# Recognition of an SbtR-like domain by a nanobody

The target was a transcriptional regulator SbtR-like C-terminal domain-containing protein from Streptosporangiales.

Target sequence, possibly one domain of the protein: MERGVEAAEAGLAEADPWAGLELYIRTCVGFRSGALAPVAGTIEVTDEMWRTARRATELADRLISRAREAGVLRSDATTLDVSLLMEQFSRPAPGTPGPEDQHVTQRLLVIALDGLRAPGTSELPGEPPNLEWY

Starting nanobody, numbered sequentially along the chain: QVQLQESGGGLVQAGGSLRLSCAASGRTSRIDAMGWFRQAPGKEREFVAAINWRGGSTNYADSVKGRFTISRDNAKNTVYLQMNSLKPEDTAVYYCAAPRILASGVGKMYWGQGTQVTVSS

This is the structural model for those sequences.
């Protein structure tokens, strides 16, 4: 939880909006591939955890808005689009991650980052994701 | 969406017991944990107990440890709160909650509508 806030703060500290967004995304994806990956799917439900999650959401919104306003992030991508994309790289995997898993993750992440860049090649289908869907 | 439905609240004498239930429906495959919060009149909502969907680990507020037990039935997407040795200070509206928090920390809490528990002395 605090890692998401710290990652967003580090991204916001970058003067270049794309560099900041990229740092944020890479840092969040890196949480899953670290030594703590097997415990990442366990959460402690508390009032403090909810305050941290709200702050992480607010900071992520600022990163996305800054990048969209600067014209470096495709205009049809939302905070939740980016967060769900990161989720695909951050899910715990069975077993211990190997070097091949990390290699594949890095390649796919570059593809994903390229796909997020403005102006985008293809129109995104339908409406943006909504937290009410989850 | 996820919908949460509480049941089992009511009036009970001090020292008595109640069992609350919370059934989840909708897109429940994305839920990582479920738990209970409570709010007494004029007070802020406070955490009571939670159980992780995977592994079944539990945690409790200090004020209820040893008296309350949270359990789950994954087949029914339901969690239970067994409340024993109830005290008047346990009187509150009890809310079921289910977090959905992404790896980035971005997320939300689903809330039920609440069920009243009243403990008379």
């Amino acid at each position: 939880m605090e890692r998401g806030v710290e990652a967003a703060e580090a991204g916001l500290a970058e003067a270049d909006p794309w560099a900041g967004l990229e740092l944020y995304i890479r840092t969040c994806v890196g949480f899953r591939s670290g030594a703590l990956a097997p415990v990442a799917g366990t959460i402690e439900v508390t009032d403090e955890m909810w305050r941290t999650a709200r702050r992480a959401t607010e900071l992520a919104d600022r990163l996305i808005s800054r990048a969209r306003e600067a014209g470096v992030l495709r205009s049809d991508a939302t905070t939740l689009d980016v967060s769900l994309l990161m989720e695909q790289f951050s899910r715990p995997a069975p077993g211990t991650p190997g070097p091949e898993d990390q290699h594949v993750t890095q390649r796919l992440l570059v593809i994903a980052l390229d796909g997020l860049r403005a102006p985008g090649t293809s129109e995104l289908p339908g409406e943006p994701p909504n937290l009410e869907w989850y | 969406q996820v919908q949460l439905q509480e049941s089992g609240g009511g009036l009970v004498q001090a020292g008595g017991s109640l069992r609350l239930s919370c059934a989840a429906s909708g897109r429940t495959s994305r839920i990582d944990a479920m738990g209970w919060f409570r709010q007494a009149p004029g007070k802020e909502r406070e955490f009571v107990a939670a159980i992780n969907w995977r592994g079944g680990s539990t945690n409790y507020a200090d004020s209820v440890k040893g008296r309350f037990t949270i359990s789950r039935d994954n087949a029914k997407n339901t969690v239970y709160l067994q409340m024993n040795s109830l005290k008047p200070e346990d009187t509150a509206v009890y809310y079921c909650a289910a977090p959905r928090i992404l790896a980035s920390g971005v997320g939300k809490m689903y809330w039920g509508q609440g069920t009243q528990v009243t403990v008379s002395s």

All structures and effects described here were predicted by computation, not measured experimentally.

## Trial 1: L102P

The L102P variant's predicted grip on the target was looser than that of the starting design, which remained the baseline. Proline at this CDR3 position removed a backbone NH and restricted the loop, but neither sequence docked convincingly, so the loss could not be traced to a contact.

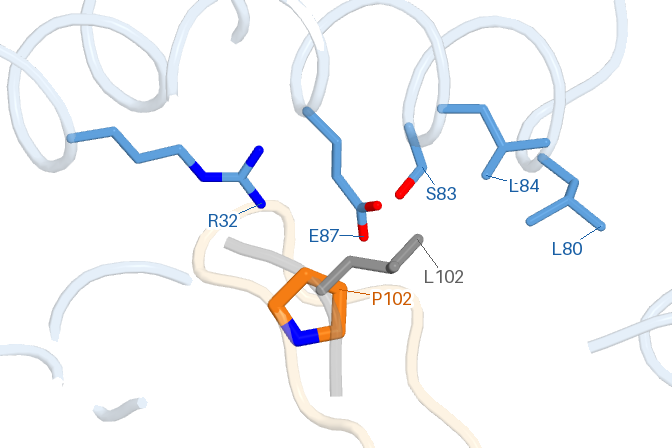
L102P near target R32, L80, S83, L84 and E87, with the old side chain gray, the new one orange and target residues blue. In every panel, a dashed line is a polar contact in that particular model; the description keeps to bonds found in a majority of the models.

## Trial 2: L102Q

Once L102Q was made, the modelled interaction was undermined, and the substitution was dropped. Glutamine put a polar amide in place of a hydrophobic branch. The position may have preferred a nonpolar group, although the binding orientation remained too uncertain to tell.

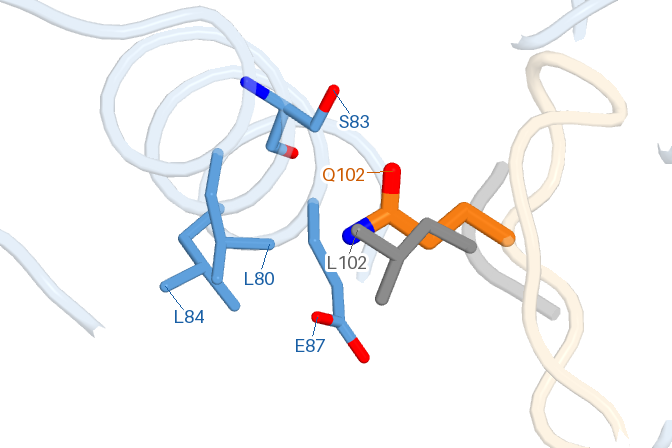
L102Q with target L80, S83, L84 and E87.

## Trial 3: L102V and G107E

The L102V/G107E mutant was expected to bind less avidly than the baseline and was not kept. It shortened one CDR3 side chain and replaced a flexible glycine with an acid. No reliable placement emerged, and the two effects could not be separated.

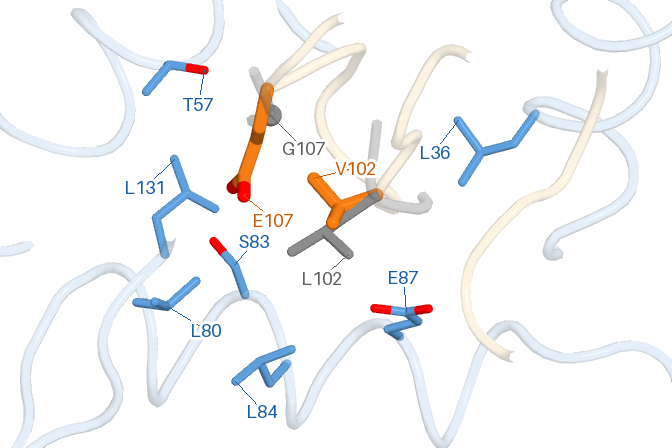
L102V and G107E with target T57, L80, S83, L84, E87 and L131.

## Trial 4: D32N

Scoring D32N suggested essentially unchanged binding, so the baseline stood. The substitution removed a negative charge from CDR1 while preserving the residue's shape, and left the complex as poorly defined as before.

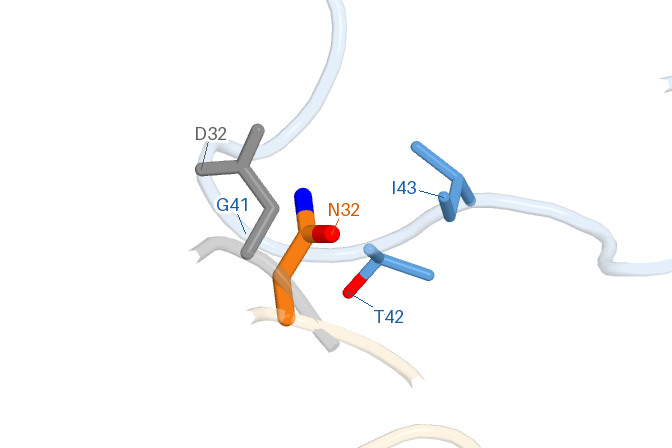
D32N with target G41, T42 and I43.

## Trial 5: S104R

The S104R variant's computed grip was looser than before, and serine was retained. A long, positively charged side chain may have been hard to accommodate at this point in CDR3, but there was no trustworthy geometry against which to check that idea.

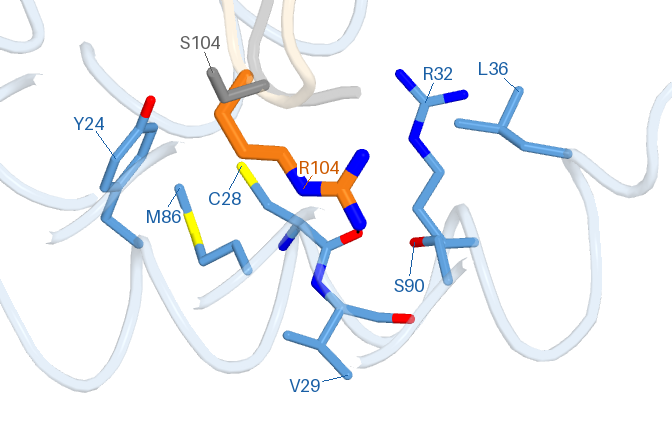
S104R with target Y24, C28, R32, M86 and S90.

## Trial 6: G35A and P99I

Once G35A and P99I were made, the predicted interaction was strengthened, and the pair entered the baseline. The nanobody now settled into a defined position. Its A35, in CDR1, rested against target W50, while I99, in CDR3, met both W50 and W133.

Aliphatic side chains suit the broad face of a tryptophan, and replacing proline may also have freed the loop to adopt a better shape. Neither substitution was tried alone, so the credit belonged to the pair.

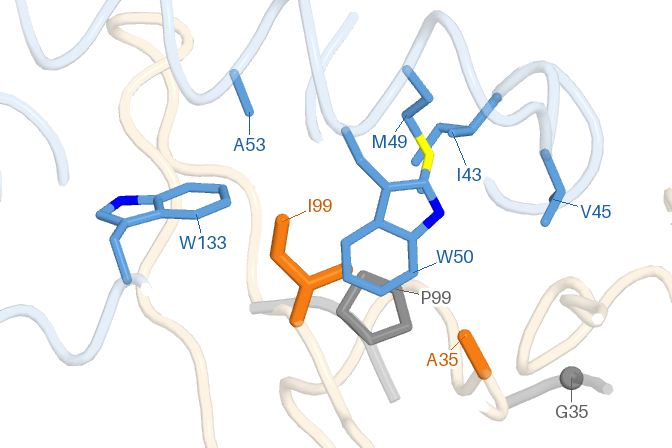
G35A and P99I with target V45, M49, W50, A53 and W133.

## Trial 7: R100L

The R100L mutant was predicted to bind much as the baseline did and was not adopted. In CDR3, R100 had formed a salt bridge with target E87 but also lain near the like charge of target R91. Leucine made no lasting contact. Elsewhere, binder I99 reached target M49, and binder S104 gained hydrogen bonds to target Y24 and S83. Losing an attraction along with a repulsion, while gaining other contacts, may have left the balance even.

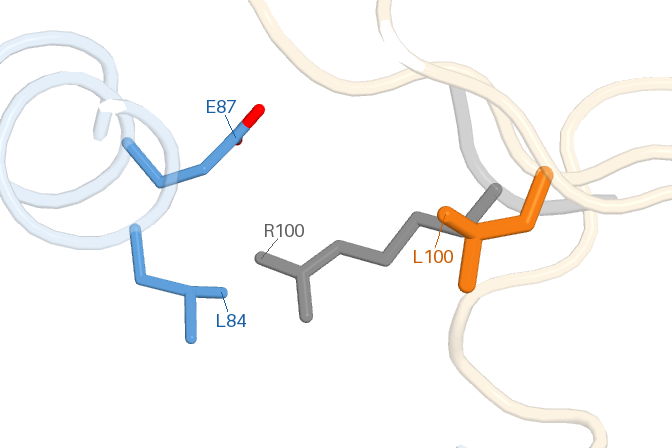
R100L with target L84 and E87.

## Trial 8: G107L

Modelling G107L suggested poorer binding, and glycine stayed. The backbone of binder G107 had hydrogen-bonded to target W133. Leucine instead leaned against target W50 and A53, with a backbone hydrogen bond to T57. Binder N52 gained a bond to the backbone of target V45, but binder A35 lost its contact with W50. The added bulk apparently rearranged the fit around that tryptophan at a net cost.

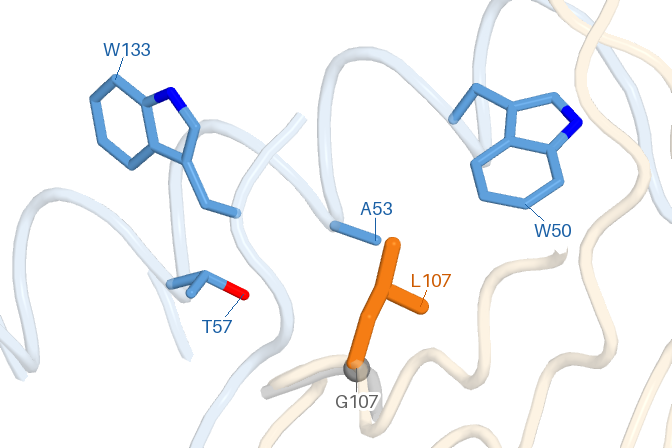
G107L with target W50, A53, T57 and W133.

## Trial 9: R30K and L102R

With R30K and L102R, the predicted grip was looser than before, and both were discarded. In the baseline, R30 of CDR1 had sat near target R91, and binder L102 had lain against target S83 and L84. The variant no longer had a dependable orientation. Lysine kept the positive charge at position 30, while arginine introduced one beside a target leucine. The latter was a plausible cause, though the trial did not isolate it.

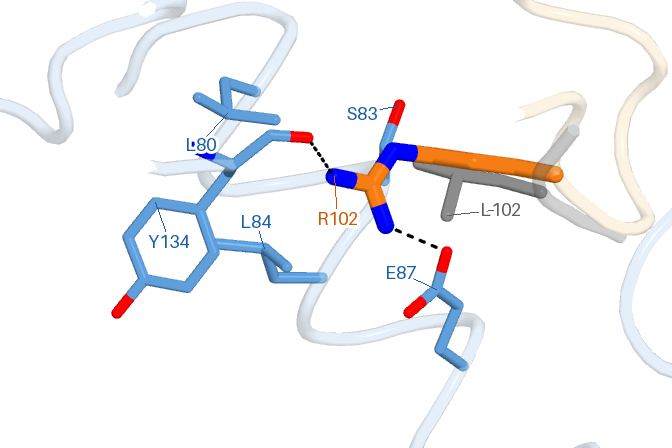
L102R with target L80, S83, L84, E87 and Y134.

## Trial 10: M109E

Once M109E was made, the computed interaction was strengthened, and this variant became the baseline. The CDR3 methionine had contacted target W50 and W133. Glutamate kept the W50 contact and lay along target R54, forming a salt bridge with it. It probably suited the site because its methylene groups could cover the ring while its carboxylate paired with the arginine.

In the same loop, S104 gained a hydrogen bond to target S83 and a contact with M86, while L102 lost touch with S83.

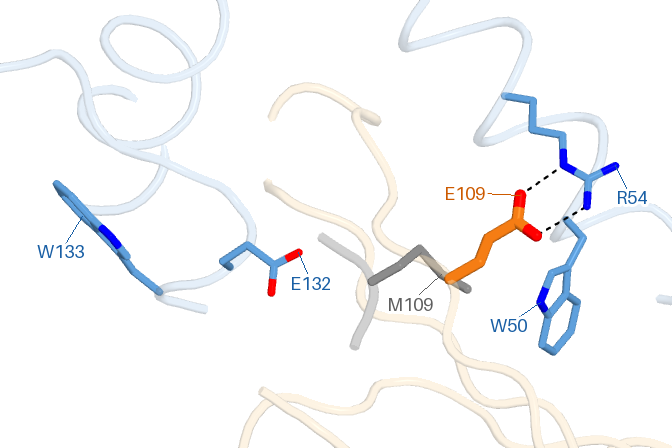
M109E with target W50, R54, E132 and W133.

## Trial 11: G105N and V106M

The G105N/V106M mutant was expected to bind far less avidly than the baseline and was set aside. In CDR3, G105 had only grazed target G4, A53 and A56, and V106 had rested on T57. Asparagine now met target M1, and methionine spread across A56, T57, A60, T79 and S83.

Despite further new contacts, three existing ones disappeared: binder A33 with target M49, N59 with V45, and L102 with E87. The two larger residues may have pushed the nanobody out of register, though their separate contributions were unknown.

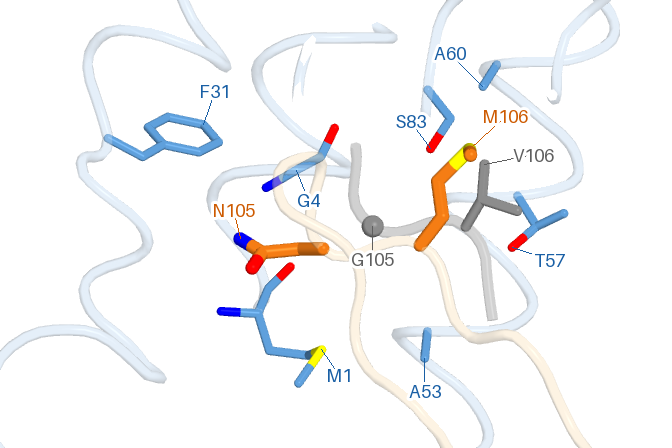
G105N and V106M with target M1, G4, A53, T57, A60 and S83.

## Trial 12: L102A and A103T

Scoring L102A with A103T suggested about the same binding, and the baseline was kept. Alanine at 102 only brushed target E87, which leucine had contacted. Binder A103 had nestled against target R32, M86 and E87, with a backbone hydrogen bond to E87; threonine contacted S90 instead.

Binder S104 also lost its bond to target S83, while binder F47 and N59 picked up target T46. These contacts did not clearly explain the neutral result, although gains may have offset losses.

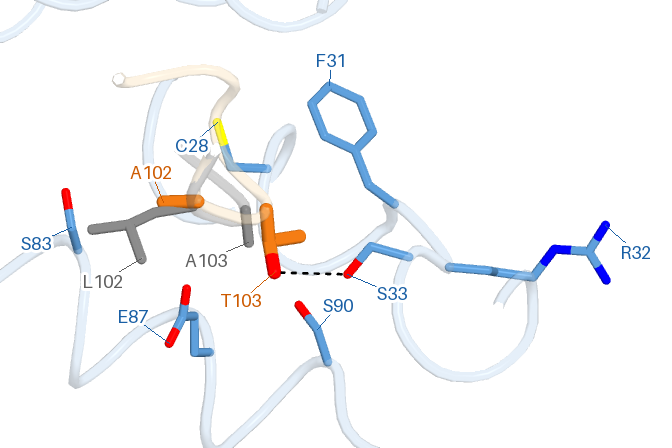
L102A and A103T with target R32, S83, E87 and S90.

## Trial 13: L102F

The L102F variant's predicted grip was far tighter than before, making it the new baseline. Phenylalanine kept leucine's contact with target E87 and extended to L131 and Y134, near the target's C-terminus. Binder K108 also gained a salt bridge with target E132.

The ring appeared to bridge the E87 helix and the terminal segment, offering a broad nonpolar face to a leucine and a tyrosine. The smaller or polar residues tried here, some alongside other substitutions and in earlier baselines, would have been less suited to that role.

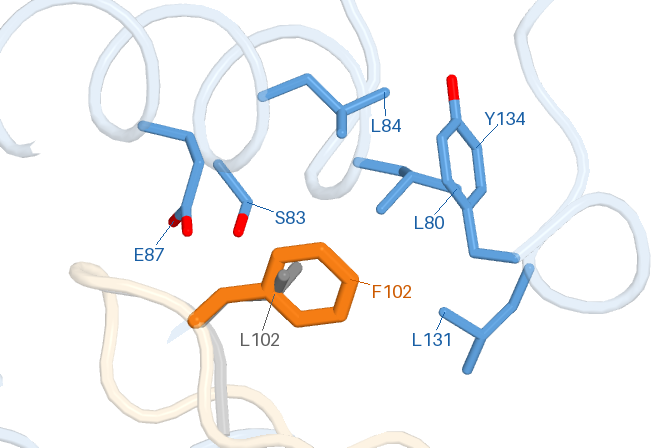
L102F with target L84, E87, L131 and Y134.

## Trial 14: R54T and R100N

Once R54T and R100N were made, the modelled interaction was undermined, and neither was carried forward. The binder's own R54, in CDR2, had touched target G41. Threonine kept that contact and added hydrogen bonds to the G41 backbone, while binder N52 shifted from target V45 toward G41 and T42. Binder R100 had made glancing contact with target E87 and Y134, whereas asparagine found no stable partner.

The new bonds may not have repaid the lost V45 contact. Removing two positive charges opposite an acidic target could also have mattered, but the cause was not isolated.

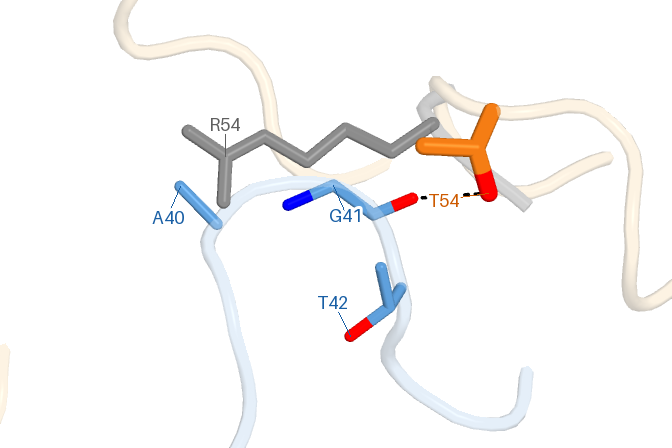
Binder R54T with target A40, G41 and T42.

## Trial 15: I99F

The I99F mutant was predicted to bind far less avidly than the baseline, so isoleucine stayed. Phenylalanine retained the contact with target W50 and added M49. However, binder A97 lost W50, N52 lost target V45, and K108 lost target Y134. New contacts from binder Q1 and A103 evidently did not compensate. The ring was probably too large for this position and disturbed the packing around it.

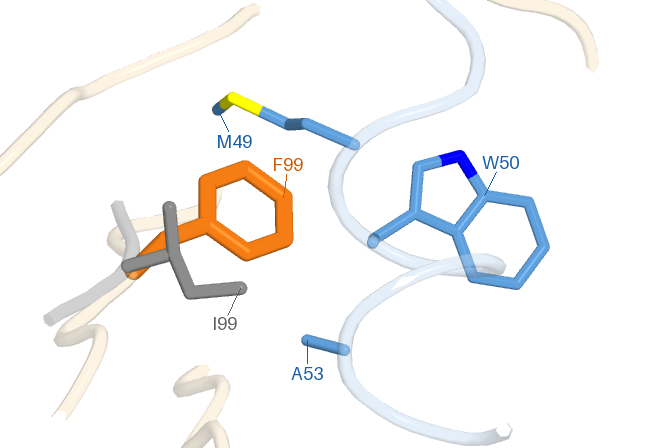
I99F with target M49, W50 and A53.

## Trial 16: A103N

Modelling A103N suggested much poorer binding, and the substitution was dropped. Alanine had lain against target M86. Asparagine kept the backbone hydrogen bond to target E87 but exchanged the M86 contact for hydrogen bonds and contacts with R32 and S90. Despite gains elsewhere, the neighbouring binder S104 lost its hydrogen bonds to target Y24 and S83, along with its packing against S83.

The amide may have drawn the loop away from these anchors. Since threonine had been tolerated alongside L102A, the cost seemed to depend on the particular side chain and its neighbours more than on polarity alone.

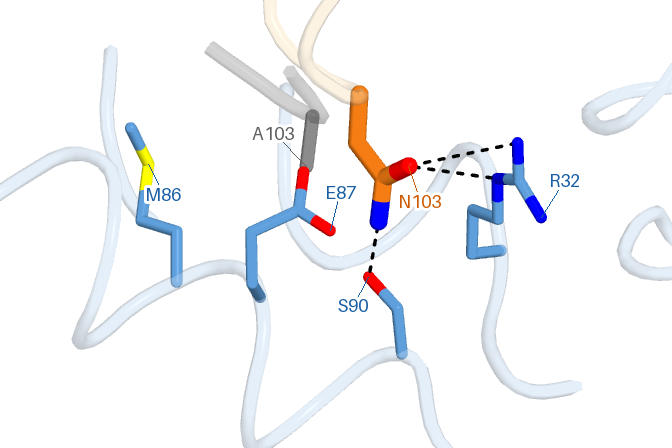
A103N with target R32, M86, E87 and S90.

## The resulting design

The best design was that of trial 13, carrying G35A, P99I, L102F and M109E. It had a confidently modelled interface and far better predicted binding than the starting nanobody.

Final sequence: QVQLQESGGGLVQAGGSLRLSCAASGRTSRIDAMAWFRQAPGKEREFVAAINWRGGSTNYADSVKGRFTISRDNAKNTVYLQMNSLKPEDTAVYYCAAIRIFASGVGKEYWGQGTQVTVSS

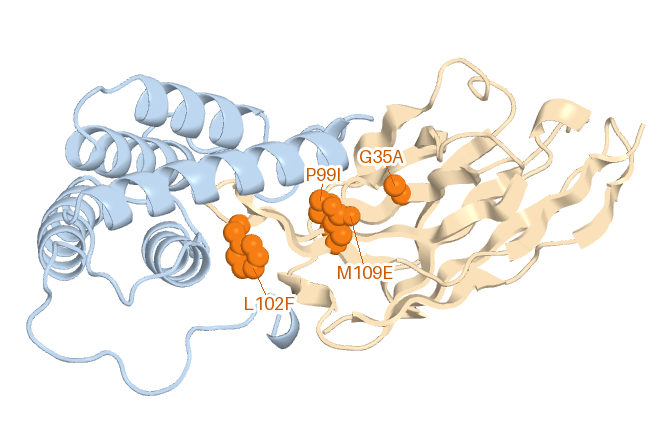
The final complex, with the target pale blue, the binder pale orange and side chains differing from the start as orange spheres.

## What the target wants from a binder

The predictions favored a close nonpolar fit around target W50, supplied by binder A35, F37, A97, I99 and W111, with an aliphatic residue at 99 rather than an aromatic one. Beside this cluster they favored an acid at 109 to pair with target R54. The aromatic ring was best placed at 102, spanning target E87, L131 and Y134, with binder K108 pairing with E132.

Small residues were preferred along the rest of that CDR3 stretch: A103 against target M86, S104 bonded to Y24 and S83, and glycine at 107. In the final model, CDR2 also held the target loop at G41, I43 and V45.

The predictions disfavored proline or glutamine at 102, asparagine at 103, arginine at 104, leucine at 107, and enlarging 105 and 106 together. Added contacts and hydrogen bonds often accompanied weaker predicted binding when existing ones were displaced, so the favored side chains were those that extended the interface while leaving its anchors in place.